# Editing a nanobody against a Flavobacteriales DUF1801 protein

The starting design is a nanobody that lays its CDR2 and CDR3 loops across helices and strands of a DUF1801 domain-containing protein from Flavobacteriales. All structures here are computed models, and the binding outcomes are predicted from them rather than measured.

Target sequence: MNFELEKQWRALQKKLGEKIGETPEINSILFVIGLQELNIEFNKLTKDQKVEVMHIGLCVIFTPQGYYKPIGRDQDGWIHFDTVKKFPKLDADEQEEIIKEAIVEYYEA

Starting nanobody: QLQLVESGGGLVQAGGSMRLSCAASRNIAGIEVGWHRQAPGKQRELVAKILAGRTYYADSVKGRFTISRDNTKNTVYLQMNSLKVEDTAVYYCAAFEFGSLRYYWGQGTQVTVSS

This is the structural model for those sequences.
């Protein structure tokens, strides 16, 4: 258990929540990160495109740790990533912790 | 937890076509699925991938290969047209599950393109 990470996480949630109007969960933050990377407006996204945007957010936060690398943009300008290294086998709490840590680091950079 | 089984490989003449299938053991909505290939003596390379409706292709196969998904059958296809001898490889289906951060790989299927 990482108490310092949880303190950082709650502070980030409060800060982002003031901008969004509600306290965001992990998937909402990944979605925002993906939108920022694509520099697009969310009001024209299909359900499938919202999944695609969240996945981009995941790849972005894990690129500095060496899990992903960008490999180019498609014809619509959407960025794509390739896997560089595999995540270790993680339980649900460990998955959440590694994602929270990567998000915190993304916003501190 | 997610099993991937490739099928459809075999021998084909240059200029010909072939369709590979990747059958998943459960629902693949929200899972990124891709095709990779490894030719003898070469590193494995990404060929094509699909997440939801968005696709990506390696430059070496653009315009010749098409990846598609049938969610009702939990199956991803790779349609390979205008095949070249250089496309000869073992083709692997791979999936990445966003929520679990886990990768899954099939056993591979051989594609051999003869001149």
């Amino acid at each position: 258990m990482n108490f310092e990470l949880e303190k950082q996480w709650r502070a980030l949630q409060k800060k982002l929540g003031e901008k969004i109007g509600e306290t965001p969960e992990i998937n909402s933050i990944l979605f925002v990160i993906g939108l920022q990377e694509l520099n697009i407006e969310f009001n024209k996204l299909t359900k499938d495109q919202k999944v695609e945007v969240m996945h981009i957010g995941l790849c972005v936060i894990f690129t500095p740790q060496g899990y992903y690398k960008p490999i180019g943009r498609d014809q619509d300008g959407w960025i794509h990533f390739d896997t560089v290294k595999k995540f270790p086998k993680l339980d649900a709490d460990e998955q959440e912790e590694i994602i929270k840590e990567a998000i915190v680091e993304y916003y501190e950079a | 937890q997610l099993q991937l089984v490739e099928s459809g490989g075999g021998l084909v003449q240059a200029g010909g076509s072939m369709r590979l299938s990747c059958a998943a053991s459960r629902n693949i909505a929200g899972i990124e699925v891709g095709w990779h290939r490894q030719a003898p003596g070469k590193q494995r390379e990404l060929v094509a991938k699909i997440l939801a409706g968005r696709t990506y292709y390696a430059d070496s196969v653009k315009g010749r290969f098409t990846i598609s998904r049938d969610n009702t059958k939990n199956t991803v296809y790779l349609q390979m047209n205008s095949l070249k001898v250089e496309d000869t490889a073992v083709y692997y289906c791979a999936a990445f599950e966003f929520g679990s951060l886990r990768y899954y790989w099939g056993q591979g299927t051989q594609v051999t393109v003869s001149s």

Numbering is sequential along each chain and follows no antibody scheme. CDR2 faces an acidic region, where binder R54 forms salt bridges with target E52, D74 and D76. Nearby, binder K49 and Y56 both lie against target H80 and hydrogen bond to the backbone of the target's strands. CDR3 meets a greasier surface, with binder F96, F98 and L101 gathered around target L58.

## L51I

The first candidate replaces leucine with isoleucine at position 51 in CDR2, and predicted binding is weaker. The leucine rests against target E52 and H55, whereas the isoleucine cannot be placed reliably. Branching closer to the backbone may fit this helix surface less well, but that remains a guess.

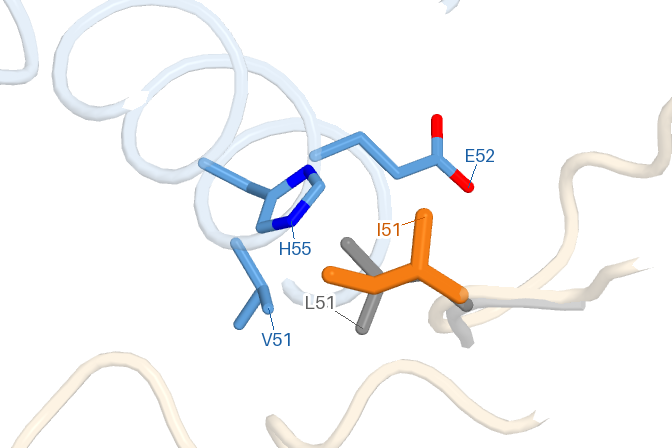
L51I beside target V51, E52 and H55, with the old side chain in gray, the new one in orange and target residues in blue. Only one of the repeated predictions is pictured each time, with dashes for its possible hydrogen bonds; the text goes by what most predictions agree on, which may be fewer bonds.

## S100T

S100T, in CDR3, is predicted to be harmless, though it brings no gain and is not kept. Serine and threonine both hydrogen bond to target Q95 through their backbone, so an extra methyl group on the side chain probably matters little.

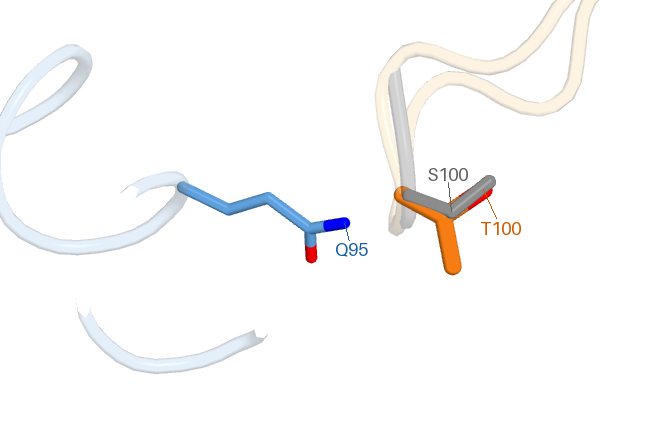
S100T beside target Q95.

## G53S

With G53S in CDR2, predicted binding is much stronger. Glycine offers target E52 only a backbone hydrogen bond. Serine keeps that bond and adds one from its hydroxyl, a good partner for a carboxylate, and it may also steady the loop. This candidate becomes the best design so far.

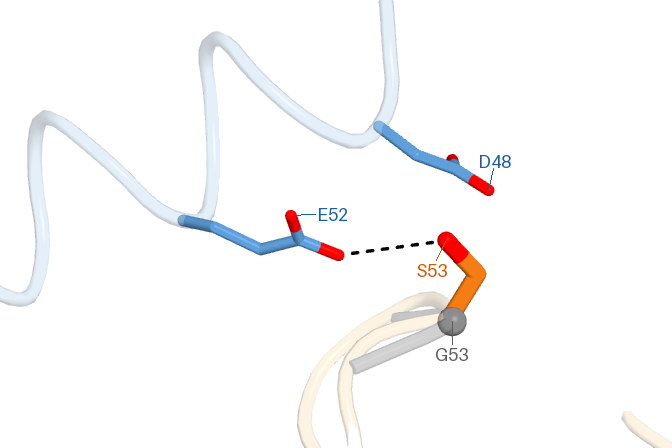
G53S with target D48 and E52.

## K49G

Removing a CDR2 side chain through K49G is predicted to be very damaging. The lysine runs along target H80 and hydrogen bonds to the backbone of target F81. The glycine's placement is uncertain, but it has no side chain to do either job, which likely accounts for the loss. K49 stays.

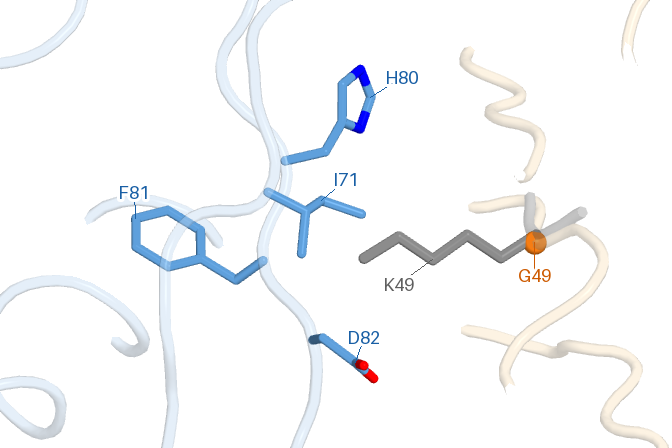
K49G near target I71, H80, F81 and D82.

## F96L and Y103L

This candidate turns two CDR3 aromatics into leucines, F96L and Y103L, and predicted binding weakens. Binder position 96 moves from target L58 and F87 to H55 and Y68, while position 103 still touches target T83. New contacts from binder E32 to target H55 and from binder F98 to target N27 do not make up the difference. Leaving the hydrophobic patch is a plausible cause, although the two edits cannot be separated here. Both are dropped.

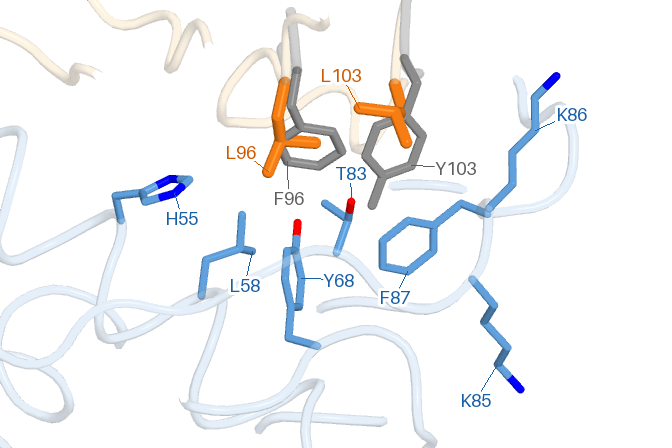
F96L and Y103L among target H55, L58, Y68, T83 and F87.

## I31F

In CDR1, I31F is predicted to be helpful. Neither residue makes a lasting contact with the target, so direct contacts do not explain the result. Binder S53 does gain a hydrogen bond to target D48, which could reflect an indirect shift in how the loops sit. F31 joins S53 in the best design so far.

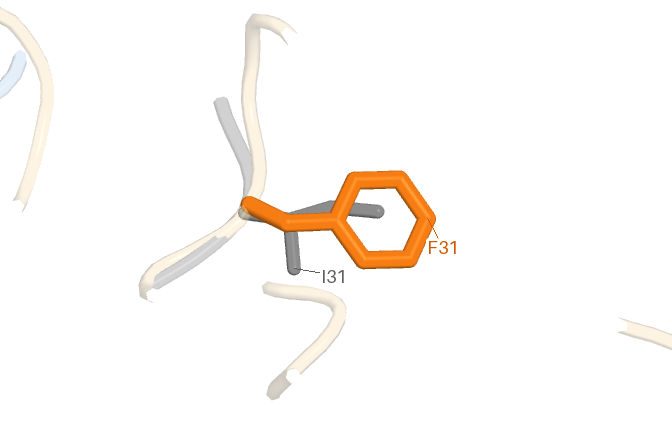
I31F, with no target residue close enough to be drawn.

## L101P

Placing proline in CDR3 with L101P makes predicted binding much weaker. The leucine nestles among target L58, F62, F87 and I99. Proline keeps F62 and F87 but trades the others for Q95 and I98. Among several changes elsewhere, binder F96 loses target F87 and binder S53 loses its bond to target D48. Proline's short ring probably fills the hydrophobic site poorly and may bend the loop, and the edit is discarded.

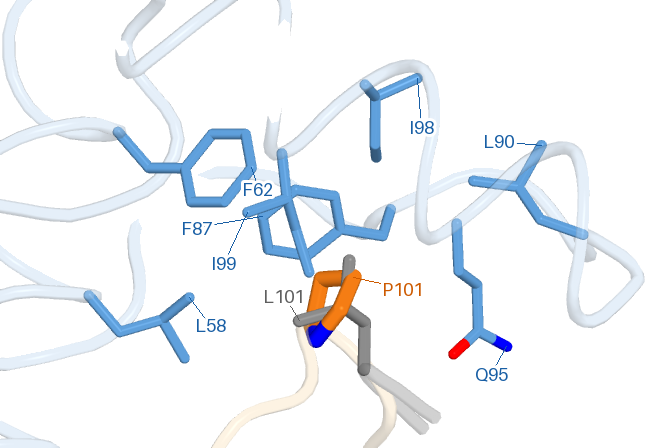
L101P among target L58, F62, F87, Q95, I98 and I99.

## R54K and F96R

Together, R54K in CDR2 and F96R in CDR3 are predicted to be harmful. Binder R54 pairs with target E52, D74 and D76 and lies against W78 and H80. Lysine, lacking the broad guanidinium group, retains only D76 and W78. Binder R96 hydrogen bonds to target H55 and Y68 but gives up L58 and F87. Either loss could outweigh the new hydrogen bonds, which include one from binder H36 to target D82. Neither edit is kept.

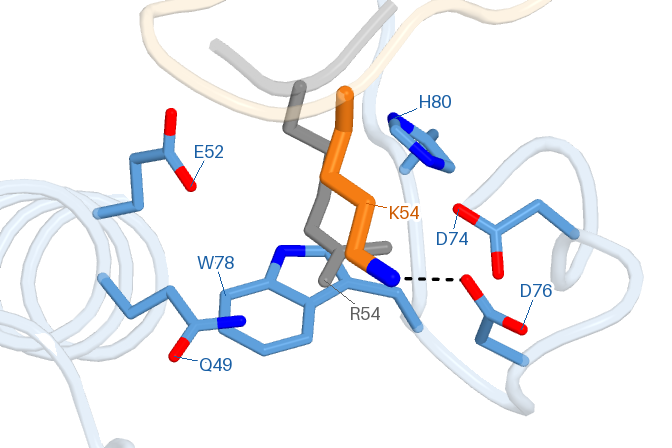
R54K with target E52, D74, D76, W78 and H80.

## L101M

L101M puts methionine into CDR3 and is predicted to be highly damaging. Methionine still reaches target F62, F87 and I99 but misses L58, and binder S53 loses hydrogen bonds to target D48 and E52. Since proline also loses target L58, the site seems to need leucine's particular branched shape as well as its hydrophobicity. L101 stays.

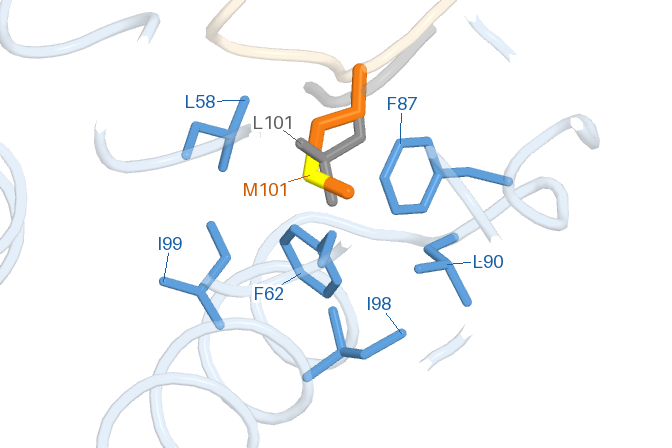
L101M among target L58, F62, F87 and I99.

## F96E

When F96E brings glutamate into CDR3, predicted binding is weaker. The phenylalanine touches target H55, L58 and F87, while the glutamate turns to target Y68 and hydrogen bonds with it. Binder F98 also loses target L30. All three replacements at position 96 give up target L58 and F87, and this single edit suggests that a polar bond is poor compensation for the ring's packing. F96 is retained.

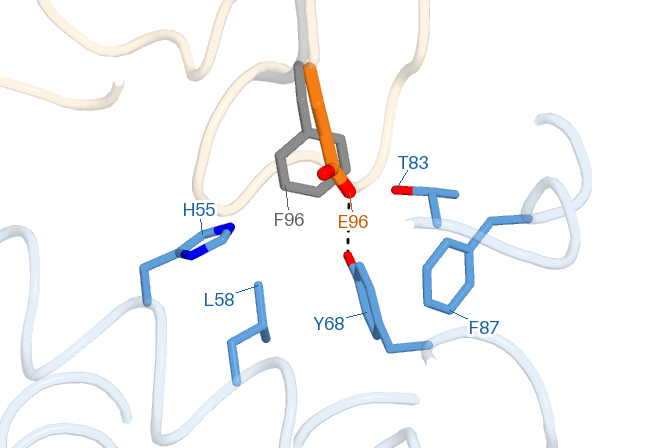
F96E near target H55, L58, Y68 and F87.

## A52L and G99L

The pairing of A52L in CDR2 with G99L in CDR3 is predicted to be advantageous. Binder position 52 keeps target D48 and exchanges E52 for the nonpolar V51. Where binder G99 only grazes target Q95, leucine reaches target I99. Binder Y56 also spreads onto target G72 and R73, and binder Y103 bonds to target Y68, although some contacts go, including binder S53 with target D48 and binder F96 with target F87. Added hydrophobic packing is a reasonable explanation, but neither leucine can be credited alone. Both enter the best design so far.

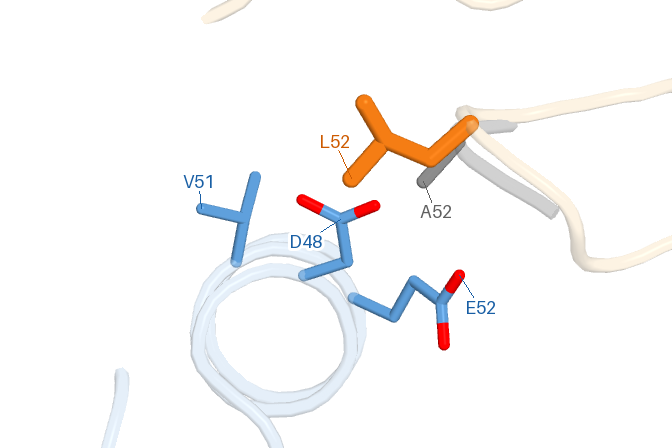
A52L beside target D48, V51 and E52.

## L51T and S100D

Combining L51T in CDR2 with S100D in CDR3 leaves predicted binding about the same. Threonine replaces leucine's packing against target E52 and H55 with a hydrogen bond to E52, and aspartate loses the backbone bond to target Q95. Binder H36, K49 and L52 gain hydrogen bonds, while binder R54 loses its salt bridge to target E52. The gains and losses may cancel, and the pair is not carried forward.

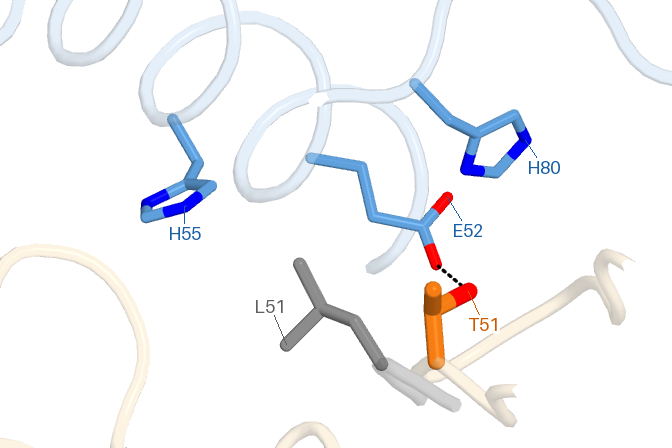
L51T with target E52, H55 and H80.

## S53K

S53K, in CDR2, is predicted to be tolerated, without benefit. In the best design so far, the serine now only brushes target E52. Lysine forms a salt bridge with target D48, but the cost of ordering and desolvating a long charged side chain may offset it. Serine remains.

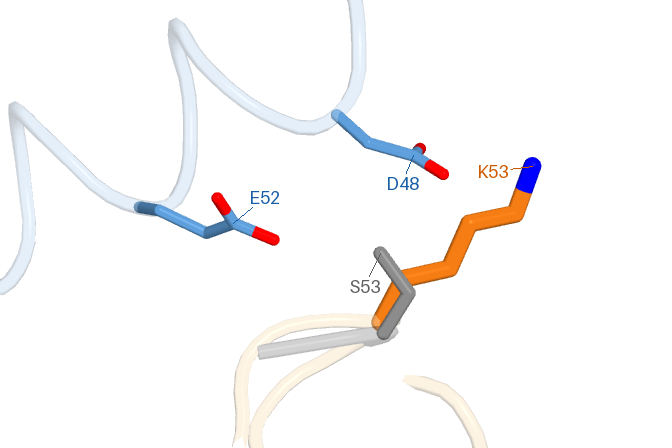
S53K beside target D48 and E52.

## L99M

Predicted binding is essentially unchanged by L99M in CDR3. Leucine sits against target I99, whereas methionine makes only glancing contact with target Q95. This suggests that the I99 contact from this position is dispensable. With nothing gained, leucine stays.

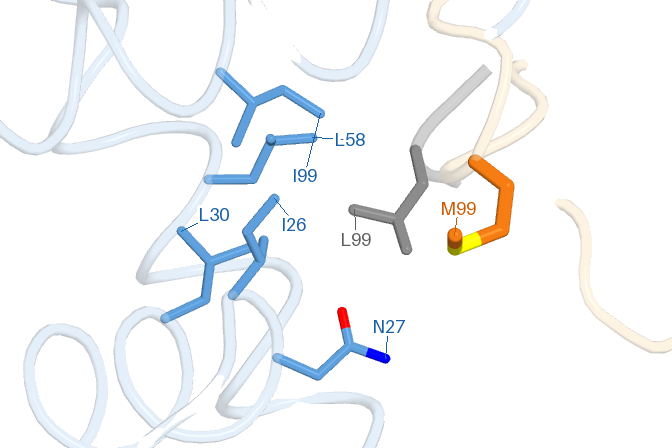
L99M near target I26, N27, L30, L58 and I99.

## Y56H

Exchanging one CDR2 ring for another, Y56H is predicted to be very harmful. Tyrosine covers target I71, G72, R73 and H80 and hydrogen bonds to the I71 backbone. Histidine still touches I71 and H80 but loses the rest, probably because it is too short to reach where the tyrosine hydroxyl does. A new contact between binder L52 and target E52 does not rescue the candidate, so Y56 stays.

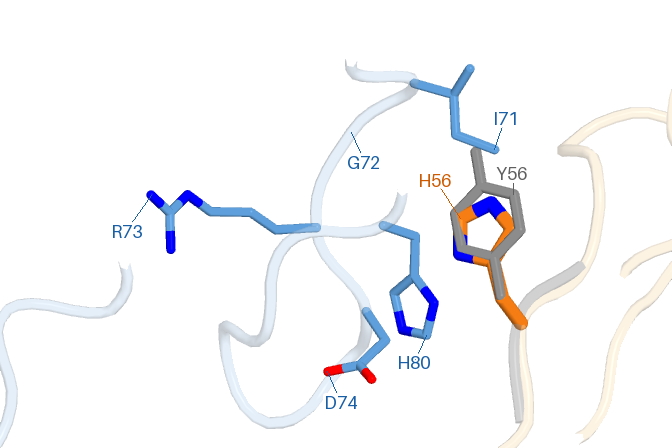
Y56H with target I71, G72, R73 and H80.

## L51K

With L51K in CDR2, predicted binding is far weaker. Although target E52 offers an opposite charge, lysine hardly engages it or target H55, both of which leucine lies against. Binder Y56 also loses target G72 and R73, and binder L101 loses target I99. Taken with isoleucine and threonine, this suggests that fit matters more at position 51 than a complementary charge. The edit is dropped.

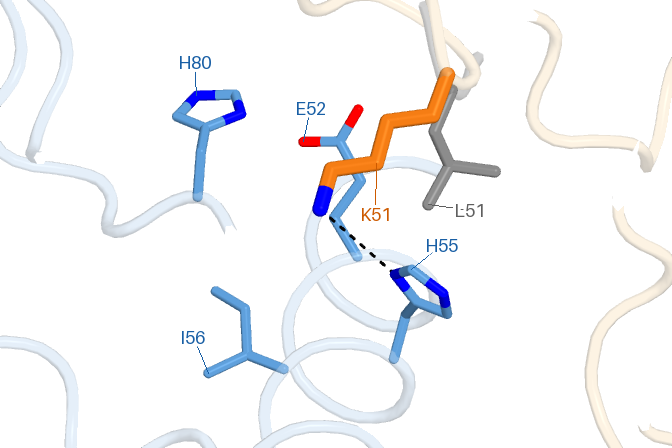
L51K near target E52, H55, I56 and H80.

## Y103W

Enlarging a CDR3 aromatic with Y103W is predicted to be harmless but no improvement. Tryptophan keeps the contact with target T83 and loses the hydrogen bond to target Y68. That bond may contribute little, or the larger ring may compensate for it. Tyrosine is retained.

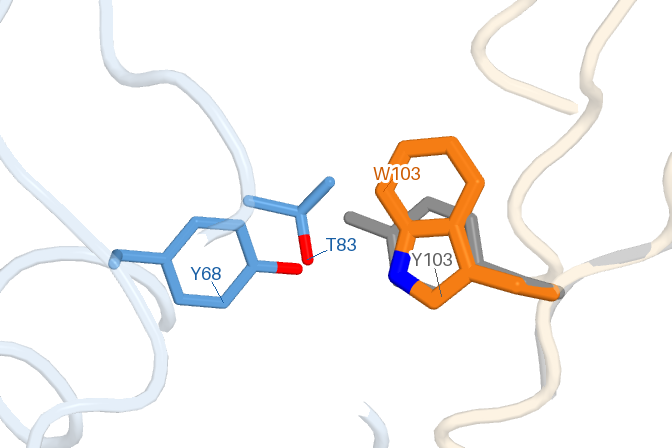
Y103W beside target Y68 and T83.

## The design with I31F, A52L, G53S and G99L

The best design overall carries I31F, A52L, G53S and G99L. Its predicted binding is much stronger than that of the starting design, and its interface is modeled with confidence.

Final nanobody: QLQLVESGGGLVQAGGSMRLSCAASRNIAGFEVGWHRQAPGKQRELVAKILLSRTYYADSVKGRFTISRDNTKNTVYLQMNSLKVEDTAVYYCAAFEFLSLRYYWGQGTQVTVSS

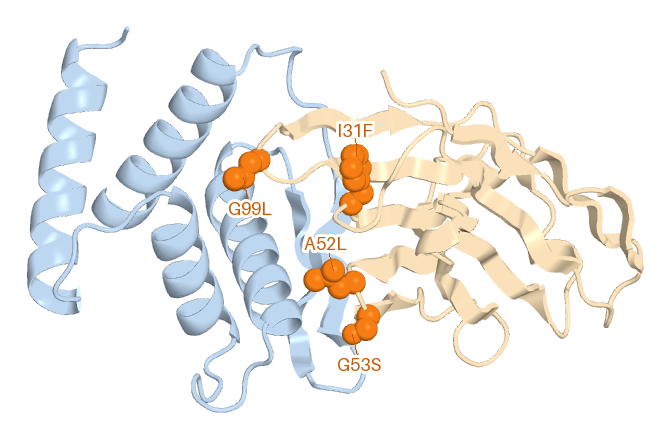
The whole final complex, with the target in pale blue, the binder in pale orange and the side chains changed by I31F, A52L, G53S and G99L as orange spheres.

Along the target's strands, the predictions favor binder side chains long enough both to pack and to hydrogen bond to the backbone, namely K49 and Y56. Facing the acidic region, they favor serine over glycine at binder position 53, with lysine tolerated in the later design. Binder R54 spans the target's carboxylates and looks worth keeping, although it is only tested alongside another edit. Binder position 51 suits leucine, and threonine is tolerated in combination with S100D.

On the hydrophobic surface around target L58, the predictions favor phenylalanine at binder position 96 and leucine at 101, next to the untested F98. They also favor leucines at binder positions 52 and 99 as a pair, and phenylalanine at 31 for reasons the contacts leave unclear. There is some freedom at binder positions 99, 100 and 103, which accept similar side chains. The edits to avoid, by these predictions, are those that shorten K49 or Y56, put isoleucine or lysine at 51, put a charge at 96, or reshape L101, even to a residue as similar as methionine.